The target is a bacterial methylated-DNA-protein-cysteine methyltransferase-like protein.

Target sequence: MGFFEEVYEAVKNIPKGKVSTYGQIAKLIGRPRSAKVVGWALHSNPYFGVVPCHRVVNRKGELSGGFAFGGSEIQKKMLEQEGIAFDNMGTINLEKYLWKF

Starting nanobody: QVQLVESGGGLVQAGDSLRVSCAGSGFTFSTYIVGWFRQAPGKEREFVASIDDDGIINYADSVRGRFTISRDNAESMMYLQMNSLKPEDTAVYYCAALEIRSTGGELYFRNSYWGQGTQVTVSS

Structure prediction before any mutation:
């Protein structure tokens, strides 16, 4: 299984209503120093609707430009439809929403 | 302004080696993640290899052990050494670069850029 496919498989496991970070995904696939390439894999994701890449944010809970399918406005709407709230700065409270497994 | 130009593709036989190159211009090469993708006829473009600005390398499983990616930031060049080529490696190989910004320790993804591709054909 290639690196990008490992990222996509890990991201599929993020539950609806939760988020992960680029660094958390990198750690989950055993490559903790590869958060940047995780972002590239998600930016390049060809599987819209199958791989929930909209559920990956940076470690501040910000939408960081990694979502390829309509940008941050669409990503935000998808997350809000899943029950995730944003504060006045457009940031997600990771204490509440970070995927804990 | 940002340009990526591949070279070194060609027709080879199974078991041969081939080196493809990518020249970058119009940006600060050393600050980008760079990599190779390939697309065979009738298939989706797939990831081959990448090397980030810190030198972290990743390969697709199908090429691990046979292909080696490297970069020369001083010359704004990236290379893919392809050994033990198989007919299944036949594809157009694309150079790609992704702009990443790190502000306050946070990652922000910006524009990606693609070359025009170079054909690699491996006959049996």
């Amino acid at each position: 299984m290639g690196f990008f496919e490992e990222v996509y498989e890990a991201v599929k496991n993020i539950p609806k209503g939760k988020v992960s970070t680029y660094g958390q995904i990198a750690k989950l696939i055993g490559r903790p120093r590869s958060a940047k390439v995780v972002g590239w894999a998600l930016h390049s994701n060809p599987y819209f609707g199958v791989v929930p890449c909209h559920r990956v944010v940076n470690r501040k809970g910000e939408l960081s430009g990694g979502f390829a399918f309509g940008g941050s406005e669409i990503q935000k709407k998808m997350l809000e439809q899943e029950g995730i709230a944003f504060d006045n700065m457009g940031t997600i409270n990771l204490e509440k929403y970070l995927w804990k497994f | 302004q940002v340009q990526l130009v591949e070279s070194g593709g060609g027709l080879v036989q199974a078991g041969d080696s081939l080196r493809v190159s990518c020249a970058g211009s119009g940006f600060t090469f050393s600050t980008y993640i760079v990599g190779w993708f390939r697309q065979a006829p009738g298939k989706e473009r797939e990831f081959v290899a990448s090397i980030d600005d810190d030198g972290i390398i990743n390969y697709a499983d199908s090429v691990r052990g046979r292909f080696t990616i490297s970069r020369d930031n001083a010359e704004s060049m990236m290379y893919l050494q392809m050994n033990s080529l198989k007919p299944e490696d036949t594809a157009v190989y694309y150079c790609a670069a992704l702009e990443i910004r790190s502000t306050g320790g946070e990652l922000y993804f910006r524009n990606s850029y693609w070359g025009q591709g170079t054909q690699v054909t491996v006959s049996s």

Every structure and binding outcome here comes from computation, and none has been measured.

## Trial 1: I56Q, F109L

With I56Q and F109L, the nanobody is predicted to grip the target about the same, so the starting design stays the parent. In CDR2, Gln56 still rests against target Arg33 and adds a hydrogen bond to it. In CDR3, Leu109 meets target Tyr22 and Gly39 as phenylalanine does, suggesting that another hydrophobic side chain can serve here.

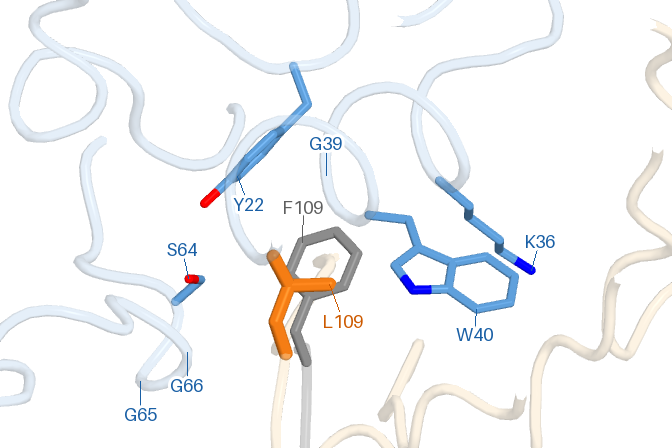
F109L, with the old side chain gray, the new one orange, and target residues including Tyr22, Gly39 and Ser64 blue. The close-ups each come from a single predicted structure, whose polar contacts are dashed; a bond that most other predictions lack is treated as absent in the text.

## Trial 2: G35Y, L107F, S112G

The G35Y/L107F/S112G variant is predicted to bind far worse. In the parent, CDR1 Gly35 grazes target Trp40, while CDR3 Leu107 lies against target Ala35 and Lys36 and Ser112 skims target His43. The variant cannot be placed reliably, so crowding by the added rings is only a guess.

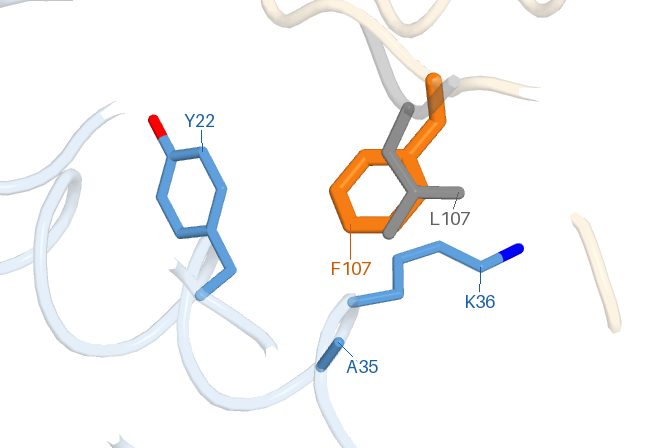
L107F beside target Tyr22, Ala35 and Lys36.

## Trial 3: D54E, Y108H

D54E with Y108H is predicted to preserve the parent's affinity. The longer Glu54 in CDR2 keeps the salt bridge to target Lys36. His108 in CDR3 gives up tyrosine's hydrogen bond to target Glu62 and most of its packing, so those contacts seem dispensable.

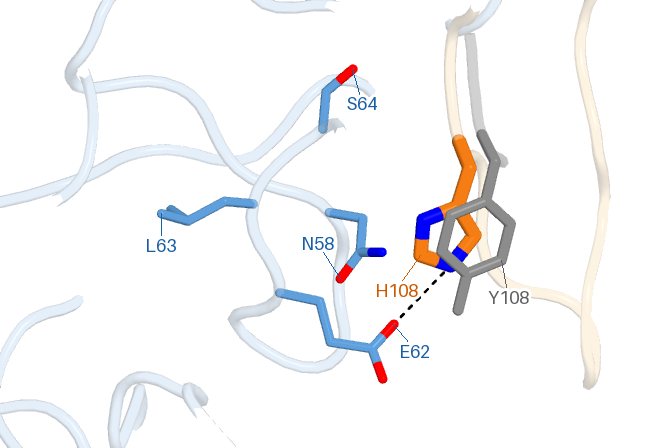
Y108H near target Asn58, Glu62, Leu63 and Ser64.

## Trial 4: G105Q, S112V

When G105Q and S112V enter the parent's CDR3, predicted binding is essentially unchanged. Gln105 packs and hydrogen-bonds with target Arg59, replacing glycine's backbone bond, and Val112 settles against target His43. Binder Phe109 loses its contacts with target Ser64 and Gly66, which may offset the gains.

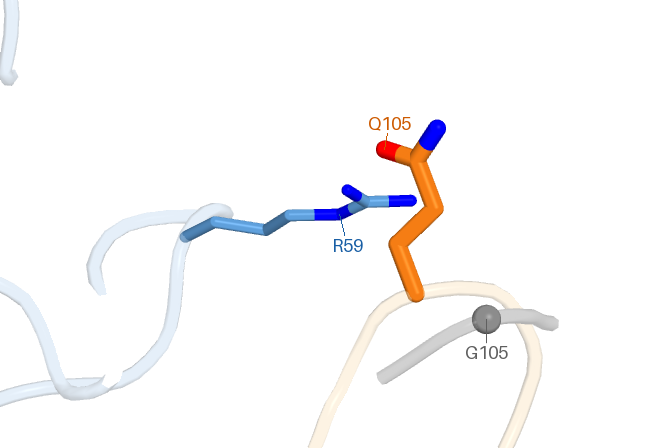
G105Q beside target Arg59.

## Trial 5: Y108F

On this prediction, Y108F would make binding no different. Removing the hydroxyl costs the hydrogen bond to target Glu62, but the ring stays against that residue and target Ser64. The bond apparently adds little, as is common where water can take its place.

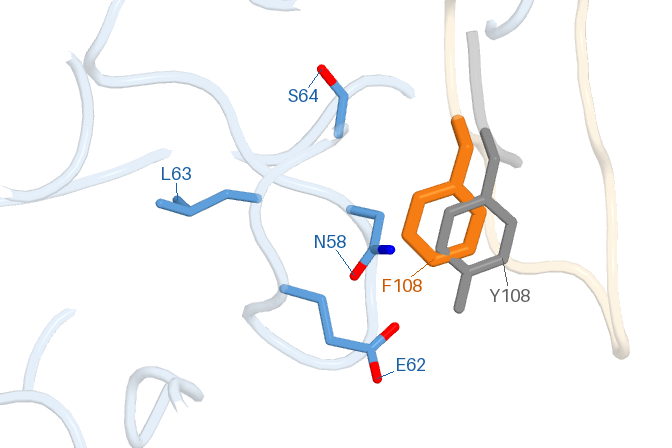
Y108F near target Glu62 and Ser64.

## Trial 6: I56E

Of the parent and the I56E variant, neither is predicted to be the better binder. Glu56 keeps isoleucine's packing against target Arg33 and adds a salt bridge. The cost of pulling both charges away from water may cancel their attraction.

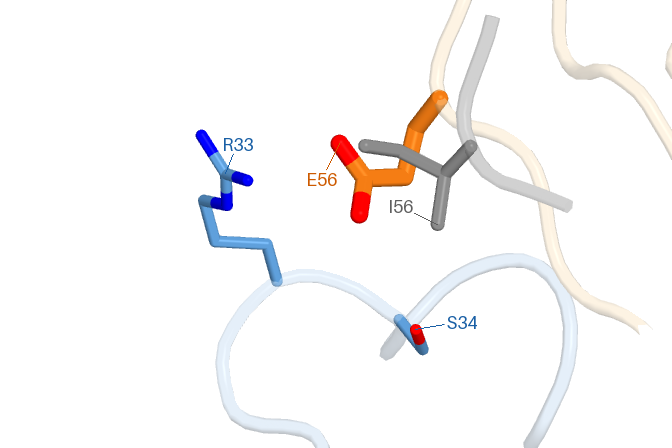
I56E beside target Arg33 and Ser34.

## Trial 7: I56Y

With I56Y, the nanobody is predicted to grip the target better, and this becomes the parent. The partner is still target Arg33, but an aromatic ring plausibly offers arginine's flat, charged end a better surface than isoleucine, glutamine or glutamate does. Binder Phe47 and Asn58 also gain contact with target Val37, so a small shift in fit may contribute.

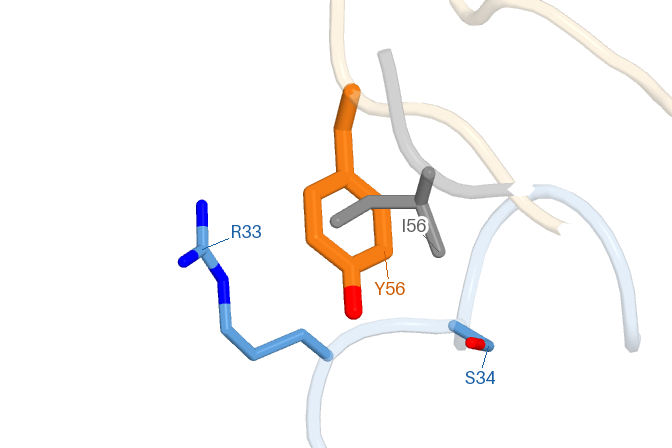
I56Y beside target Arg33 and Ser34.

## Trial 8: Y56E, N58S, R110H

The Y56E/N58S/R110H variant is predicted to bind worse. Glu56 trades the ring for a salt bridge to target Arg33. Nearby in CDR2, the shorter Ser58 loses asparagine's hydrogen bond to target Ser34 and only grazes Val37, while CDR3 His110 keeps the backbone bond to target His43. Given the earlier results at position 56, losing tyrosine probably explains part of the drop.

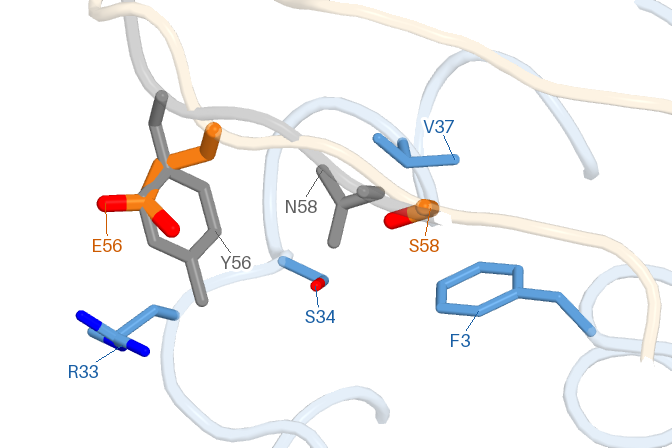
N58S and Y56E with target Phe3, Arg33, Ser34 and Val37.

## Trial 9: L98V, G104N, E106D

L98V, G104N and E106D together are predicted to reduce affinity relative to the parent. In CDR3, Val98 keeps target Trp40 but no longer reaches His43, and Asn104 gains a backbone bond to target Arg59. Asp106 moves its salt bridge from target Arg59 to Lys60, and binder Asp54 loses its bridge to target Lys36. The shortened side chains may cover the surface less well, though no substitution is isolated.

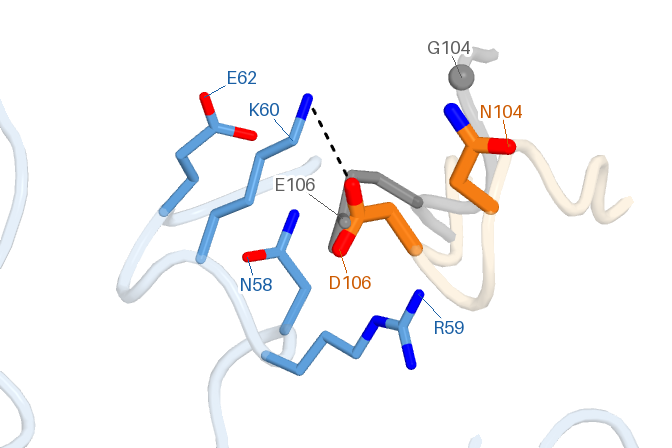
E106D and G104N near target Arg59, Lys60 and Glu62.

## Trial 10: F109H

When F109H is introduced into the parent, predicted binding weakens. His109 keeps the packing with target Tyr22 and Gly39 and the backbone bond to Gly66, but loses Lys36. Leucine also lacks that packing and is tolerated in trial 1, so histidine's polarity is a likelier cause than its size.

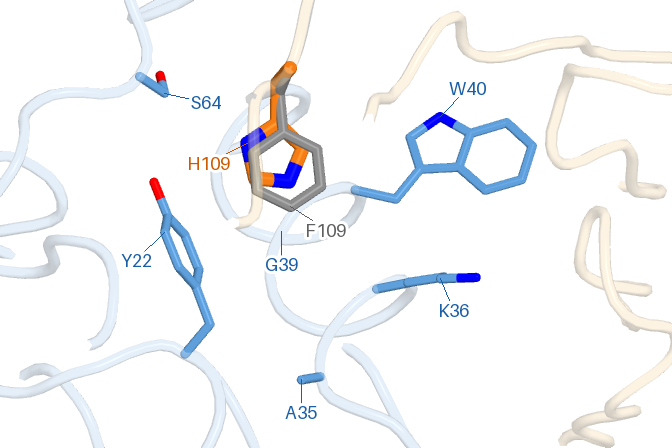
F109H among target Tyr22, Lys36 and Gly39.

## Trial 11: I33L, N58D, Y108F

On this prediction, I33L, N58D and Y108F would make binding stronger, and all three carry forward. CDR1 Leu33 keeps isoleucine's contacts with target Lys36 and Trp40, while Phe108 swaps a hydrogen bond to target Glu62 for packing. Asp58 retains target Ser34 and Val37 and picks up Phe3, and binder Asp52 gains a salt bridge to target Lys36. An extra acid may suit this basic region, but the credit belongs to the combination.

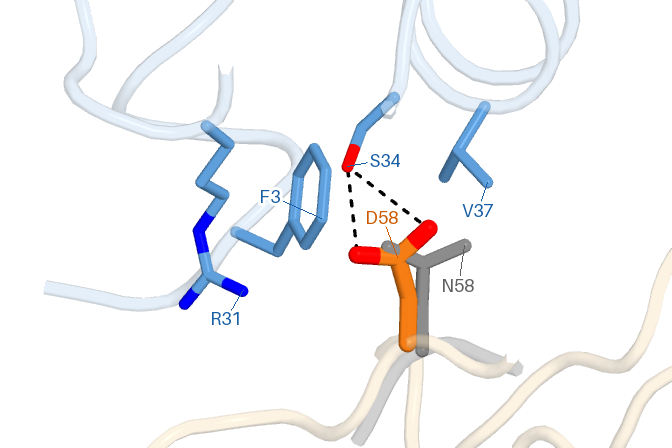
N58D with target Phe3, Arg31, Ser34 and Val37.

## Trial 12: S50F, G105E

Of the parent and the S50F/G105E variant, the parent is predicted to bind far better. CDR2 Ser50 lightly touches target Val37 and Trp40, whereas Phe50 presses against Val37, and binder Phe47, Asp52 and Asp58 each lose packing. The ring may wedge the surfaces apart. Glu105 replaces a backbone bond to target Arg59 with a salt bridge, which does not rescue the pair.

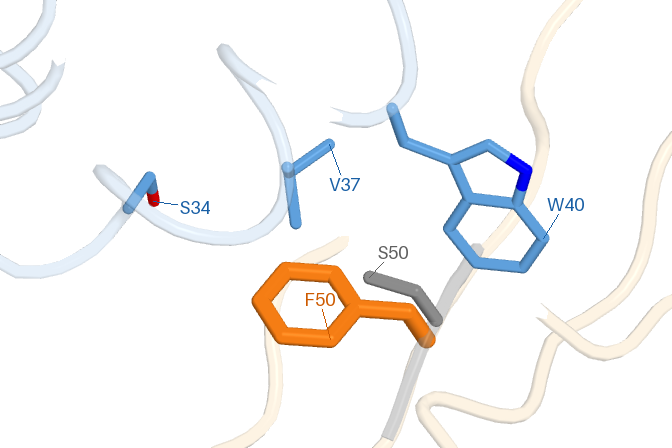
S50F beside target Ser34, Val37 and Trp40.

## Trial 13: Y59L, L107G, S112G

With Y59L, L107G and S112G, the nanobody is expected to grip the target worse. CDR2 Leu59 preserves the backbone bond to target Arg31. Gly107 has no side chain to lay against target Ala35 and Lys36, and Gly112 loses a light contact with target His43. Lost packing and a floppier CDR3 are both plausible causes.

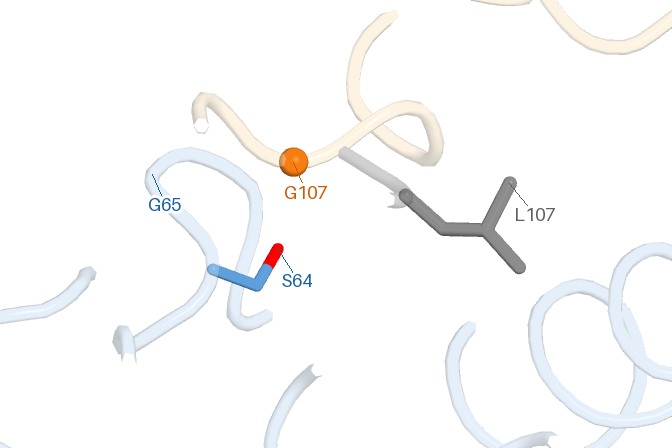
L107G near target Ser64 and Gly65, with the old binder overlaid on the new pose.

## Trial 14: L98F, E106Y

The L98F/E106Y variant is predicted to bind better and becomes the parent. Phe98 keeps target Trp40 and His43 and extends to Gly39. Tyr106 gives up a salt bridge to target Lys60, lies against Arg59 and Lys60, and removes a negative charge near target Glu62. Broader packing and less repulsion could each help, but this trial cannot separate them.

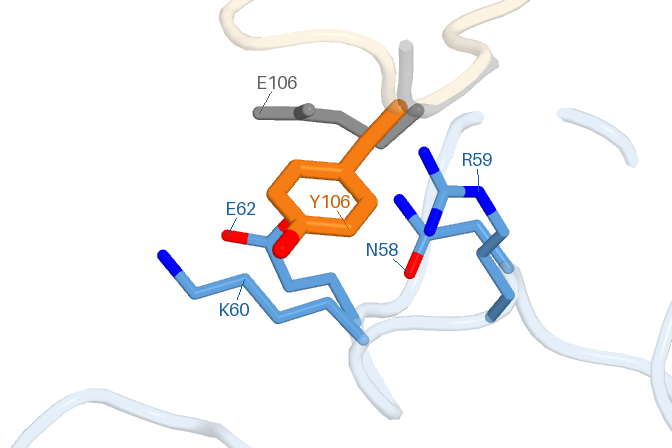
E106Y near target Arg59, Lys60 and Glu62.

## Trial 15: G105R, F109L, R110P

G105R, F109L and R110P together are predicted to reduce the parent's affinity. Arg105 loses the backbone bond to target Arg59, Leu109 makes no stable contact, and binder Tyr106 and Leu107 lose packing too. Pro110, like arginine, only skims target His43. Since Leu109 is tolerated in trial 1, I suspect that proline's rigid backbone or repulsion between Arg105 and target Arg59 displaces the loop.

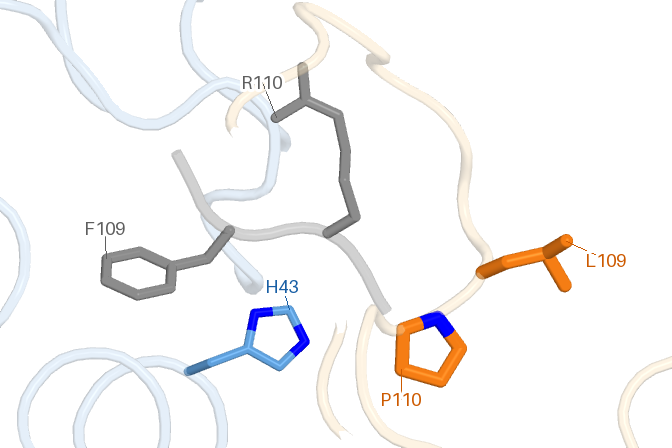
F109L and R110P near target His43, with the old binder overlaid on the new pose.

## Trial 16: S50P, R110K

When S50P and R110K are introduced, predicted binding is greatly weakened. Lys110 keeps arginine's charge and its light contact with target His43. Pro50 packs against target Val37, but binder Asp58 loses target Phe3 and binder Tyr59 loses its backbone bond to target Arg31. Proline lacks a backbone NH and may distort the strand leading into the CDR2 loop.

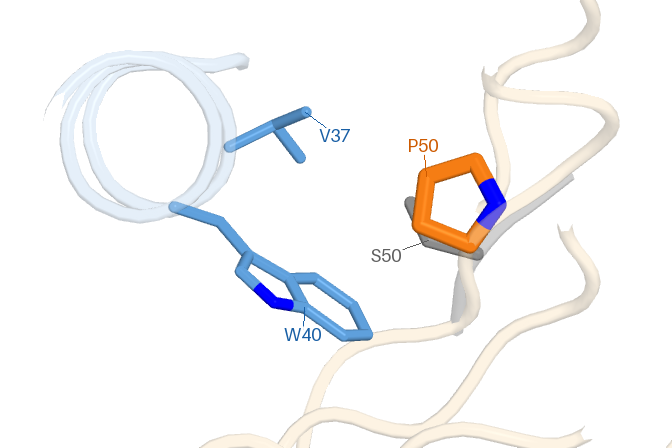
S50P beside target Val37 and Trp40.

## What the predictions favor

The best design comes from trial 14. It carries I33L, I56Y, N58D, L98F, E106Y and Y108F, and is predicted to bind far better than the start, with a confidently modelled interface.

Final nanobody: QVQLVESGGGLVQAGDSLRVSCAGSGFTFSTYLVGWFRQAPGKEREFVASIDDDGYIDYADSVRGRFTISRDNAESMMYLQMNSLKPEDTAVYYCAAFEIRSTGGYLFFRNSYWGQGTQVTVSS

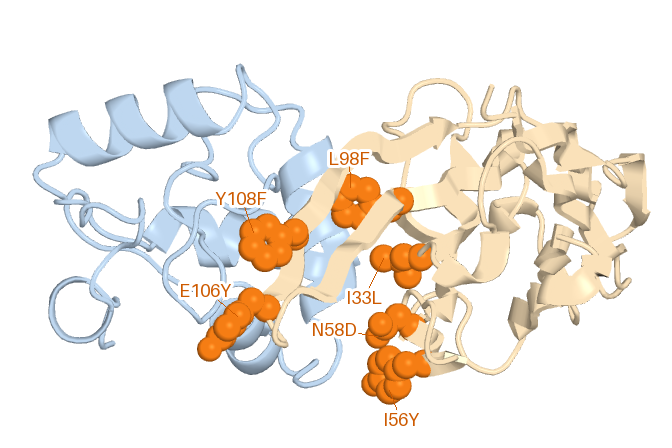
The final complex, with the target pale blue, the binder pale orange and side chains that differ from the start as orange spheres.

The predictions favor hydrophobic cover for the target helix bearing Val37 and Trp40. Binder Leu33, Ala96 and Phe98 supply it, along with framework Phe37 and Phe47, which also reach target Phe4. Beside this core, binder Asp52, Asp53 and Asp54 pair with target Lys36, and Asp58 with target Arg31.

At target Arg33, they favor tyrosine over an acid at binder position 56, the only gain traced to a single substitution. Binder Tyr106 against target Arg59 and Lys60 fits the same idea, though it arrives with Phe98. In CDR3, they also favor keeping Leu107 and a hydrophobic residue at 109, while position 108 is more forgiving.

They disfavor histidine at binder position 109 and, judging only from combined substitutions, bulk or proline at 50, shorter side chains at 58 and 98, and new glycines or proline in CDR3. An added salt bridge or hydrogen bond is not enough reason to expect tighter binding to this target.